Scientist: The target is a DUF3800 domain-containing protein from the Microgenomates group.

Target sequence: MHIFLDESGTLTKSDGTYFIVGSFTVGDPRRIAKAFRKWQQNKFPRRLKRESEVKFNNTSLDDILRFKTLQLLVKQDIRIFYTFLKKRNIPEEYMKKGKVVETGLLYAEVVASTLELYPTPSENEFRVIRDQRTLKGVNVKRFGEILTVRLLPNLPAKVLFQVQAVDSTTSPLVQVADWICGALARYREEKPFGEEFYSVLKGNIVEEKELFSDKWTKLLKE

Starting minibinder: MSALERRRRLRREAVAAALQELREASDDDDDDDDDDDEASTFWVRAEFDERDPRKVSLTAVYRIDN

The two are predicted to dock like this:
Amino acid sequence: MHIFLDESGTLTKSDGTYFIVGSFTVGDPRRIAKAFRKWQQNKFPRRLKRESEVKFNNTSLDDILRFKTLQLLVKQDIRIFYTFLKKRNIPEEYMKKGKVVETGLLYAEVVASTLELYPTPSENEFRVIRDQRTLKGVNVKRFGEILTVRLLPNLPAKVLFQVQAVDSTTSPLVQVADWICGALARYREEKPFGEEFYSVLKGNIVEEKELFSDKWTKLLKE
Amino acid sequence: MSALERRRRLRREAVAAALQELREASDDDDDDDDDDDEASTFWVRAEFDERDPRKVSLTAVYRIDN
């Protein structure tokens, strides 16, 4: 199983209400990669047709084109699993003086929670491909070890588990994950076209989960 | 606790212990922080004992796949 993963928002800044980790798997990764590149070449504005990567929020795109691009992606039979959290609900264990300080550990927890949404695969391989350089204080080795401890107990008895960080400019599939996350963020942040984007993705969303939603209820009861 | 939840917990503890053994067997002073800036791959090949969830064989590889 190949899982492509990205995030939307930041853990340390007031750039929105939510932090989102989005992921997808697909039966034929080569087909979706070719379809996405061909669509970019044929439908994007001329100056974007040759870019190695066009982020979902690129200001030269319009929302009608974003909508049509998402329609192309869901036709490739993608299966979407994502988590989201309200930044105000971040557990105090990750914080100091009202600021998130354990950003790498928190990110690893959110990613692990997202990957736990996936059903146990029938194949002996579990491969996670993510956009690089989103972590502070947690290197690729430590991040991989955290995920290994969380995920291996639920995987087949004989398994290859892989976590790979890639430059998104080289991976159409990580770029697709960026578009899914961007669309979900538009919806969760109640921004223009957000409901339209979500309506396109909805039939392909297998699992969605809010993390830490009961933080304040637990604190009031203590 | 269900039998599945107990099995999962025991396997988690076994994986954590096996990773700790791998870390202690390697000299990790040299490599941990310098590789953050590059595309890198973490691999684990695992084989759990089907009868004893406390037994796992791990091989872990940390390298840059360019």

Colleague: Every structure and binding outcome here comes from prediction, with nothing measured.

Scientist: The first trial makes D36->N and E47->A in the binder. D36 rests against the target's N139, and E47 grazes its A157 and K158. What happens?

Colleague: Predicted affinity decreases sharply, and no reliable bound arrangement emerges. Both mutations remove a negative charge, but such modest contacts don't explain the drop. Throughout, residues numbered above 100 are the target's.

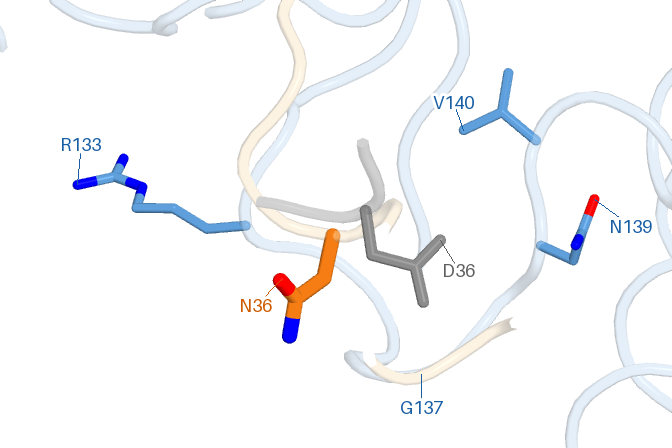
D36->N near target R133, G137, N139 and V140, with the old side chain gray, the new one orange and target residues blue. Throughout, dashed lines are the polar contacts of just the one model drawn; the text goes by what most predictions agree on, which may be fewer bonds.

Scientist: What about L19->I, E47->V, L58->E and D65->E? L19, in the first helix, lies against E145 and T148. E47 brushes A157 and K158, L58 brushes L152, and D65 brushes Q164.

Colleague: The predicted effect is strongly negative, again without a dependable pose. Putting a charge near the greasy L152 could be costly, though any of these mutations might contribute.

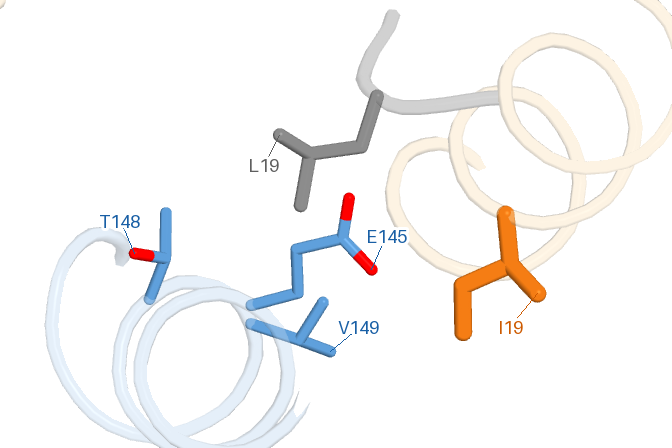
L19->I, overlaid on the earlier design's pose, beside target E145, T148 and V149.

Scientist: Next are F42->N and Y62->Q. F42 covers G144 and E145, and its backbone hydrogen-bonds to V163. Y62 leans on K141 and hydrogen-bonds to E145.

Colleague: Predicted affinity is lower. N42 only grazes Q162, Q62 has no lasting contact, and the binder shifts, losing R8's hydrogen bond to N154. Smaller polar side chains probably cannot cover the target helix as the rings do.

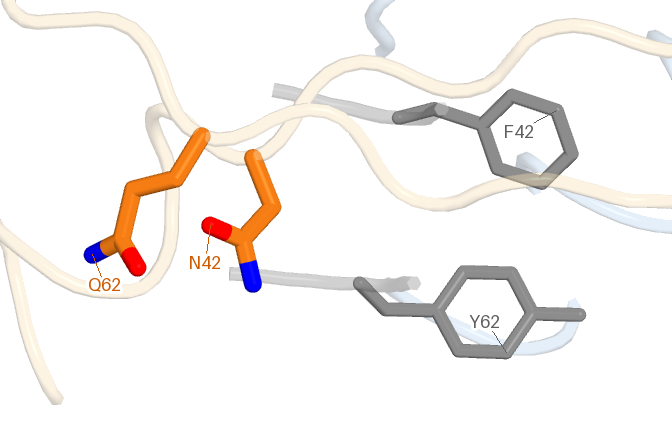
F42->N and Y62->Q, with the old binder overlaid on the new pose.

Scientist: Suppose we combine D29->G, E38->R, F42->K and W43->M. D29 and E38 have no steady partners, F42 sits on G144 and E145, and W43 lies across L160 and Q162.

Colleague: That is expected to hurt. M43 keeps both contacts and R38 skims Q132, but K42 merely brushes Q162 and loses the backbone bond to V163. Position 42 is the likeliest cause, despite a new salt bridge between E47 and K158.

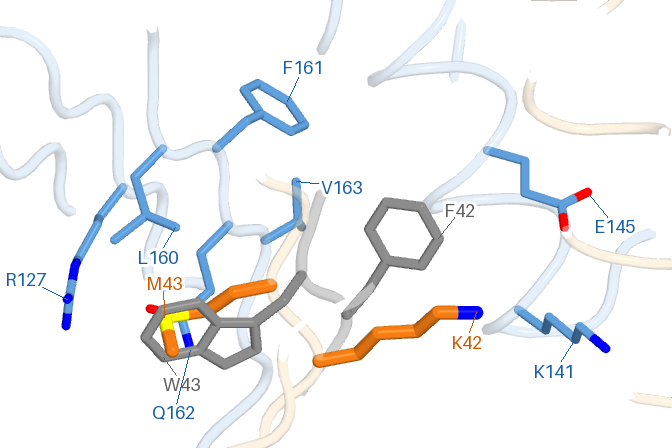
W43->M and F42->K among target R127, K141, E145, L160, Q162 and V163.

Scientist: And S26->N, A39->I, S40->N and F42->M? S26 grazes K141, A39 has no stable contact, and the backbones of S40 and F42 pair with A165 and V163, with F42's ring on the helix.

Colleague: Predicted affinity increases, so all four carry forward into the current lead. Both backbone pairings survive. N40 adds a hydrogen bond to A165's backbone, and M42 nestles against G144, F161 and V163. I39 skims V140, while N26 has no steady partner. Flexible, nonpolar methionine may fit well between the target's helix and strand, but no mutation is isolated.

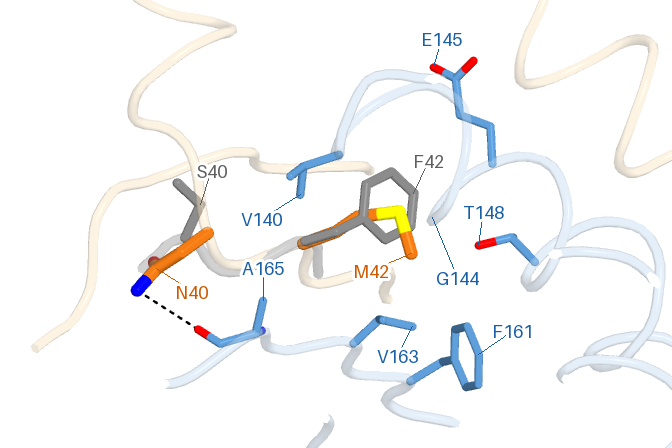
F42->M and S40->N with target G144, T148, F161, V163 and A165.

Scientist: On that lead, how do V44->I and F48->Y fare? V44 touches T148 and F161, while F48 touches L152 and A157.

Colleague: Predicted affinity falls steeply. Both keep their contacts and backbone bonds, and only T41's contact with Q164 disappears, which hardly explains it. Perhaps these sites lack room for an extra methyl or hydroxyl.

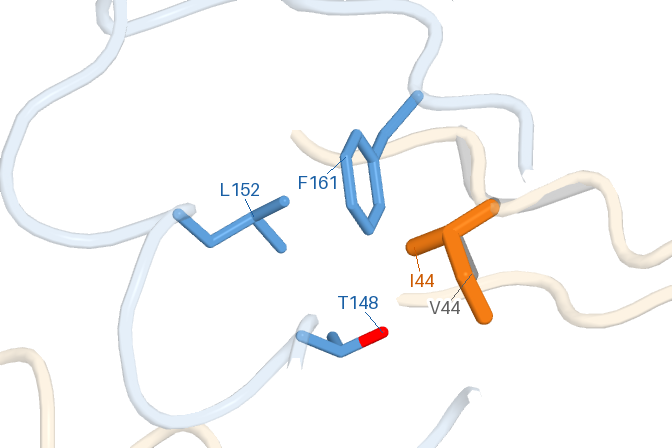
V44->I beside target T148, L152 and F161.

Scientist: Then take D29->Y and R45->M. Loop residue D29 has no regular partner, and R45 rests on L160.

Colleague: Predicted affinity is essentially unchanged, and the lead stays. Y29 finds no partner either, and M45 still rests on L160. That contact probably depends on arginine's hydrocarbon stem more than its charge.

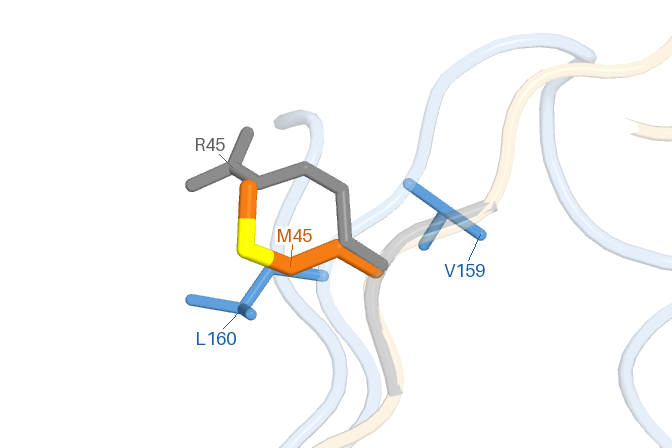
R45->M next to target V159 and L160.

Scientist: What do A16->L and E47->K do? A16 meets V149, and E47 lies along K158.

Colleague: The predicted effect is neutral, so neither is kept. L16 still meets V149, and K47 only skims A157 and K158. A negative charge at 47 seems dispensable, unless the mutations offset each other.

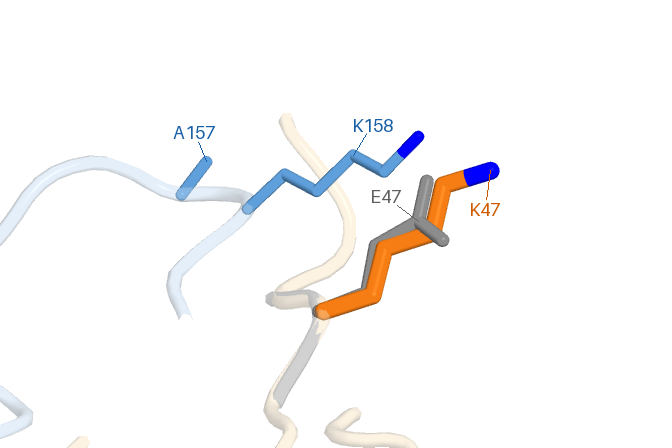
E47->K near target A157 and K158.

Scientist: Consider V44->F with E50->D. V44 sits against T148 and F161, and E50 just reaches A157.

Colleague: Predicted affinity decreases. F44 keeps its backbone bond but spreads over K141, G144, E145 and T148, while D50 loses touch. The binder shifts, and R8 and R11 let go of N154 and P153. The ring probably needs more room than valine's site offers.

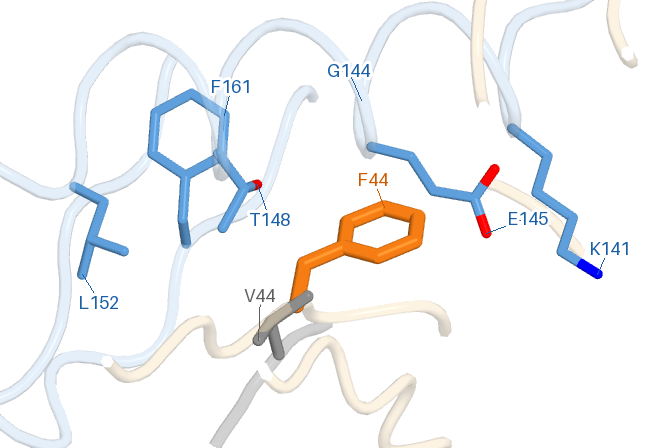
V44->F among target K141, G144, E145, T148, L152 and F161.

Scientist: How about A46->W and F48->L? Both original residues touch L152, and their backbones pair with V159 and A157, respectively.

Colleague: Those are expected to hurt badly, and the binder has no convincing placement. Tryptophan may crowd the strands apart, or leucine may cover L152 less well than the ring.

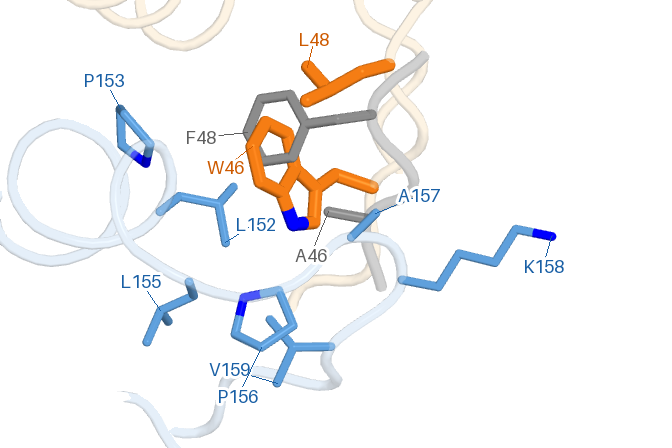
A46->W and F48->L near target L152, P153, A157 and V159.

Scientist: Now D29->W, M42->Y, V44->M and A46->Y. D29 has no steady contact. M42, V44 and A46 pair with the target strand while touching G144, T148 and L152, respectively.

Colleague: Predicted affinity is far lower, with no trustworthy pose. Three side chains on the same strand face grow together, so overcrowding is plausible.

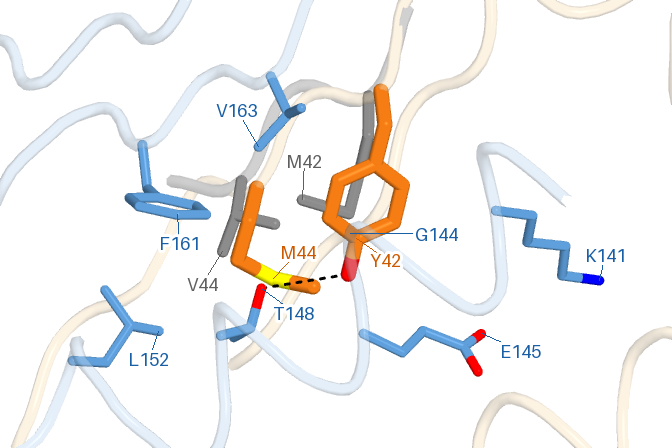
M42->Y and V44->M near target G144, T148, F161 and V163.

Scientist: What of D36->S and L58->W? In the current lead, D36 only grazes K141, and L58 grazes L152.

Colleague: The predicted effect is heavily negative. S36 has no lasting contact, and W58 just brushes T148. These light contacts don't account for it, although tryptophan might disturb the binder's own packing.

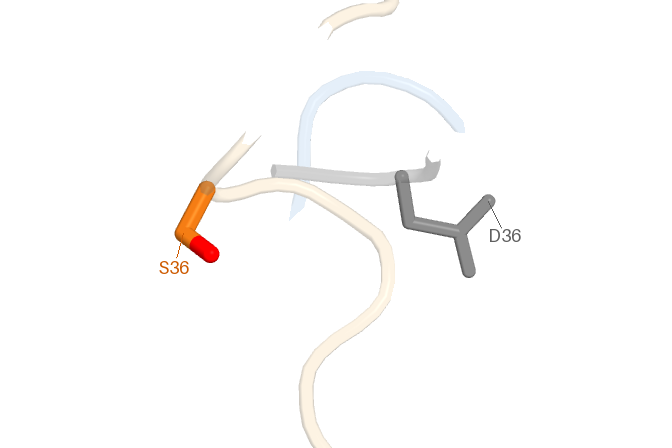
D36->S, with the old binder overlaid on the new pose.

Scientist: Take D36->G, F48->H, E50->Q and Y62->R. D36 and E50 lightly touch K141 and A157. F48 covers L152 and A157, and Y62 engages K141 and E145.

Colleague: Predicted affinity drops a long way, leaving no credible pose. Histidine is more polar than the L152 patch probably suits, and arginine would bring positive charge near K141, but the causes can't be separated.

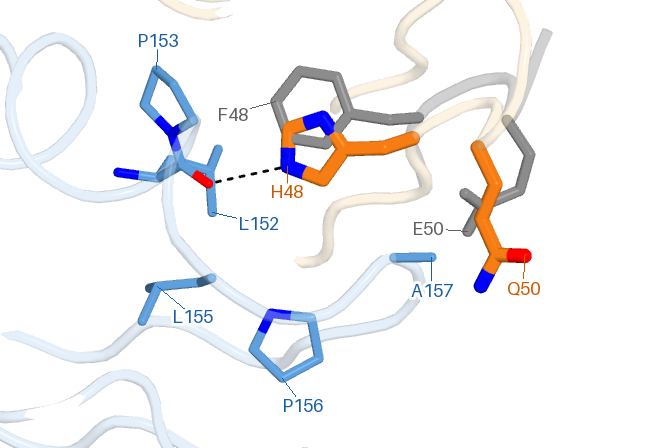
F48->H and E50->Q beside target L152, P153, L155, P156 and A157.

Scientist: And R23->K, D36->T, I39->F and N40->S? R23 forms a salt bridge with E145, D36 and I39 skim K141 and V140, and N40 hydrogen-bonds to A165.

Colleague: Predicted affinity is lower. K23 scarcely reaches E145, T36 and F39 have no steady partners, and S40 loses the bonds to A165. The shorter side chains at 23 and 40 may fall short of their polar partners.

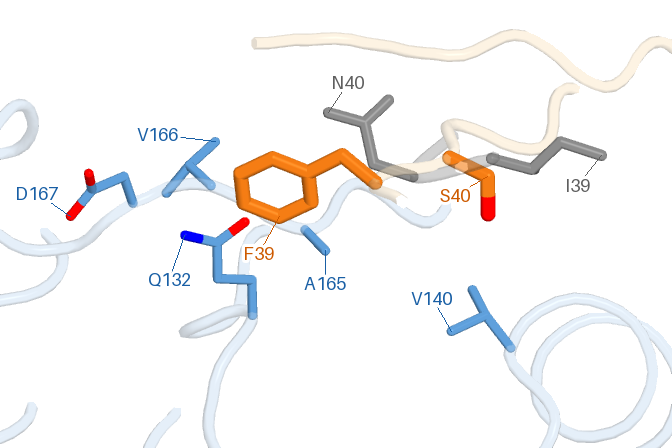
N40->S and I39->F near target Q132, V140, A165, V166 and D167.

Scientist: What happens with E38->R and W43->Q? E38 has no stable contact, while W43 lies over R127, L160 and Q162.

Colleague: The predicted effect is positive, and both join the current lead. Q43 still touches L160 and Q162 and adds a hydrogen bond to Q162, while M42 moves from F161 and V163 toward E145. A slimmer side chain may suit this partly polar surface. R38 has no steady partner, though its charge could matter. These positions also changed in the trial with K42, which may have masked a benefit.

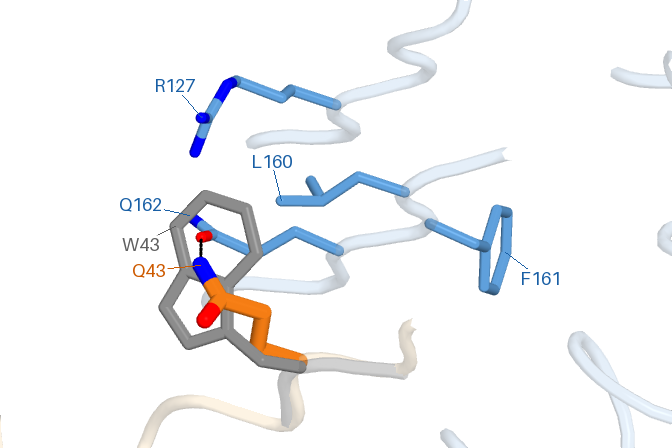
W43->Q with target R127, L160, F161 and Q162.

Scientist: From there, what about Q43->L and E50->L? Q43 touches L160 and hydrogen-bonds to Q162, and E50 grazes A157.

Colleague: Predicted affinity holds about level, so the lead stands. L43 touches both residues without the hydrogen bond, and L50 still grazes A157. That bond seems optional, perhaps offset by packing, since M42 returns to F161 and V163.

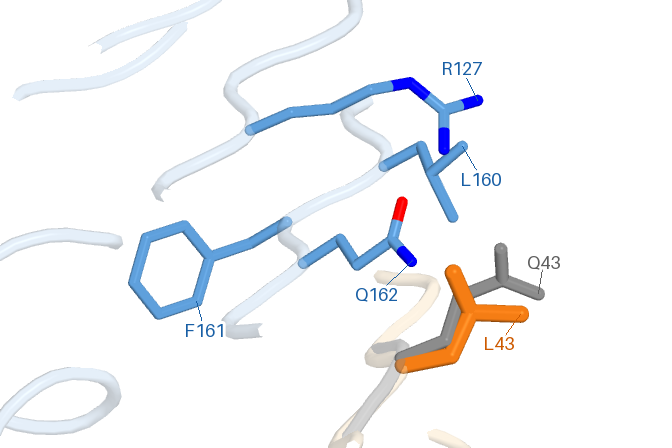
Q43->L beside target R127, L160, F161 and Q162.

Scientist: Next come R8->I, M42->E, R45->I and E47->Q. R8 hydrogen-bonds to N154, M42 contacts G144 and E145, R45 rests on L160, and E47 on K158.

Colleague: The combination is expected to hurt. I8 touches N154 without the hydrogen bond, while I45 and Q47 keep their partners. E42 retains the backbone pairing and gains a hydrogen bond to T148, but places negative charge in a partly greasy site near E145. That or the lost R8 bond could be responsible.

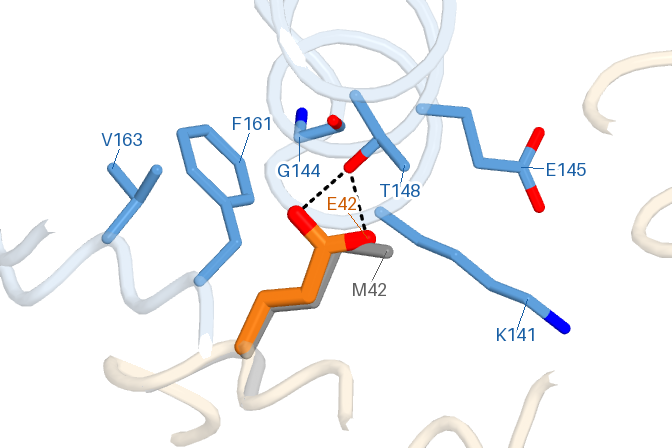
M42->E among target K141, G144, E145, T148, F161 and V163.

Scientist: Which design is best overall?

Colleague: The one carrying S26->N, E38->R, A39->I, S40->N, F42->M and W43->Q. Its predicted affinity is far higher than the start's, and its interface is confidently modelled.

Final sequence: MSALERRRRLRREAVAAALQELREANDDDDDDDDDDDRINTMQVRAEFDERDPRKVSLTAVYRIDN

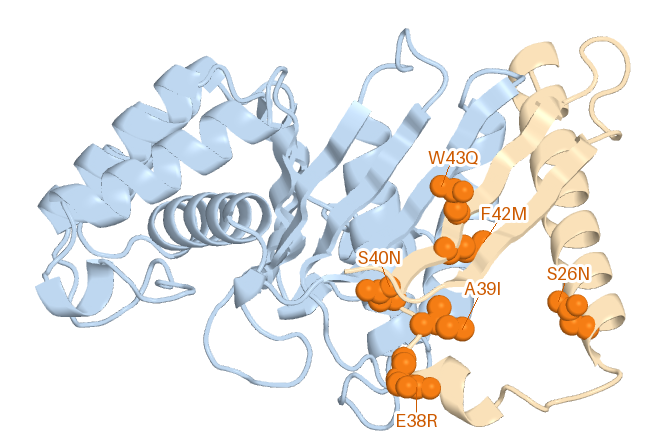
The final complex, with the target pale blue, the binder pale orange and side chains that differ from the start as orange spheres.

Scientist: So what does this target want from a binder?

Colleague: The predictions favor a strand whose residues 40, 42, 44, 46 and 48 pair with the target's backbone from A165 to A157. They favor asparagine at 40, nonpolar methionine at 42, small valine and alanine at 44 and 46, and phenylalanine at 48. The opposite face is more forgiving, taking glutamine or leucine at 43, methionine at 45 and lysine at 47.

Alongside, the binder's V15, A16 and L19 give nonpolar cover to the target helix around T148 and V149. Polar anchors complete the interface: R8 to N154, R23 and Y62 to E145, and D36 to K141.

The predictions argue against polar or charged residues at 42, extra bulk at 44 and 46, and replacing F48, L58 or those anchors. Mutations always came in groups, so each single-position preference remains an inference.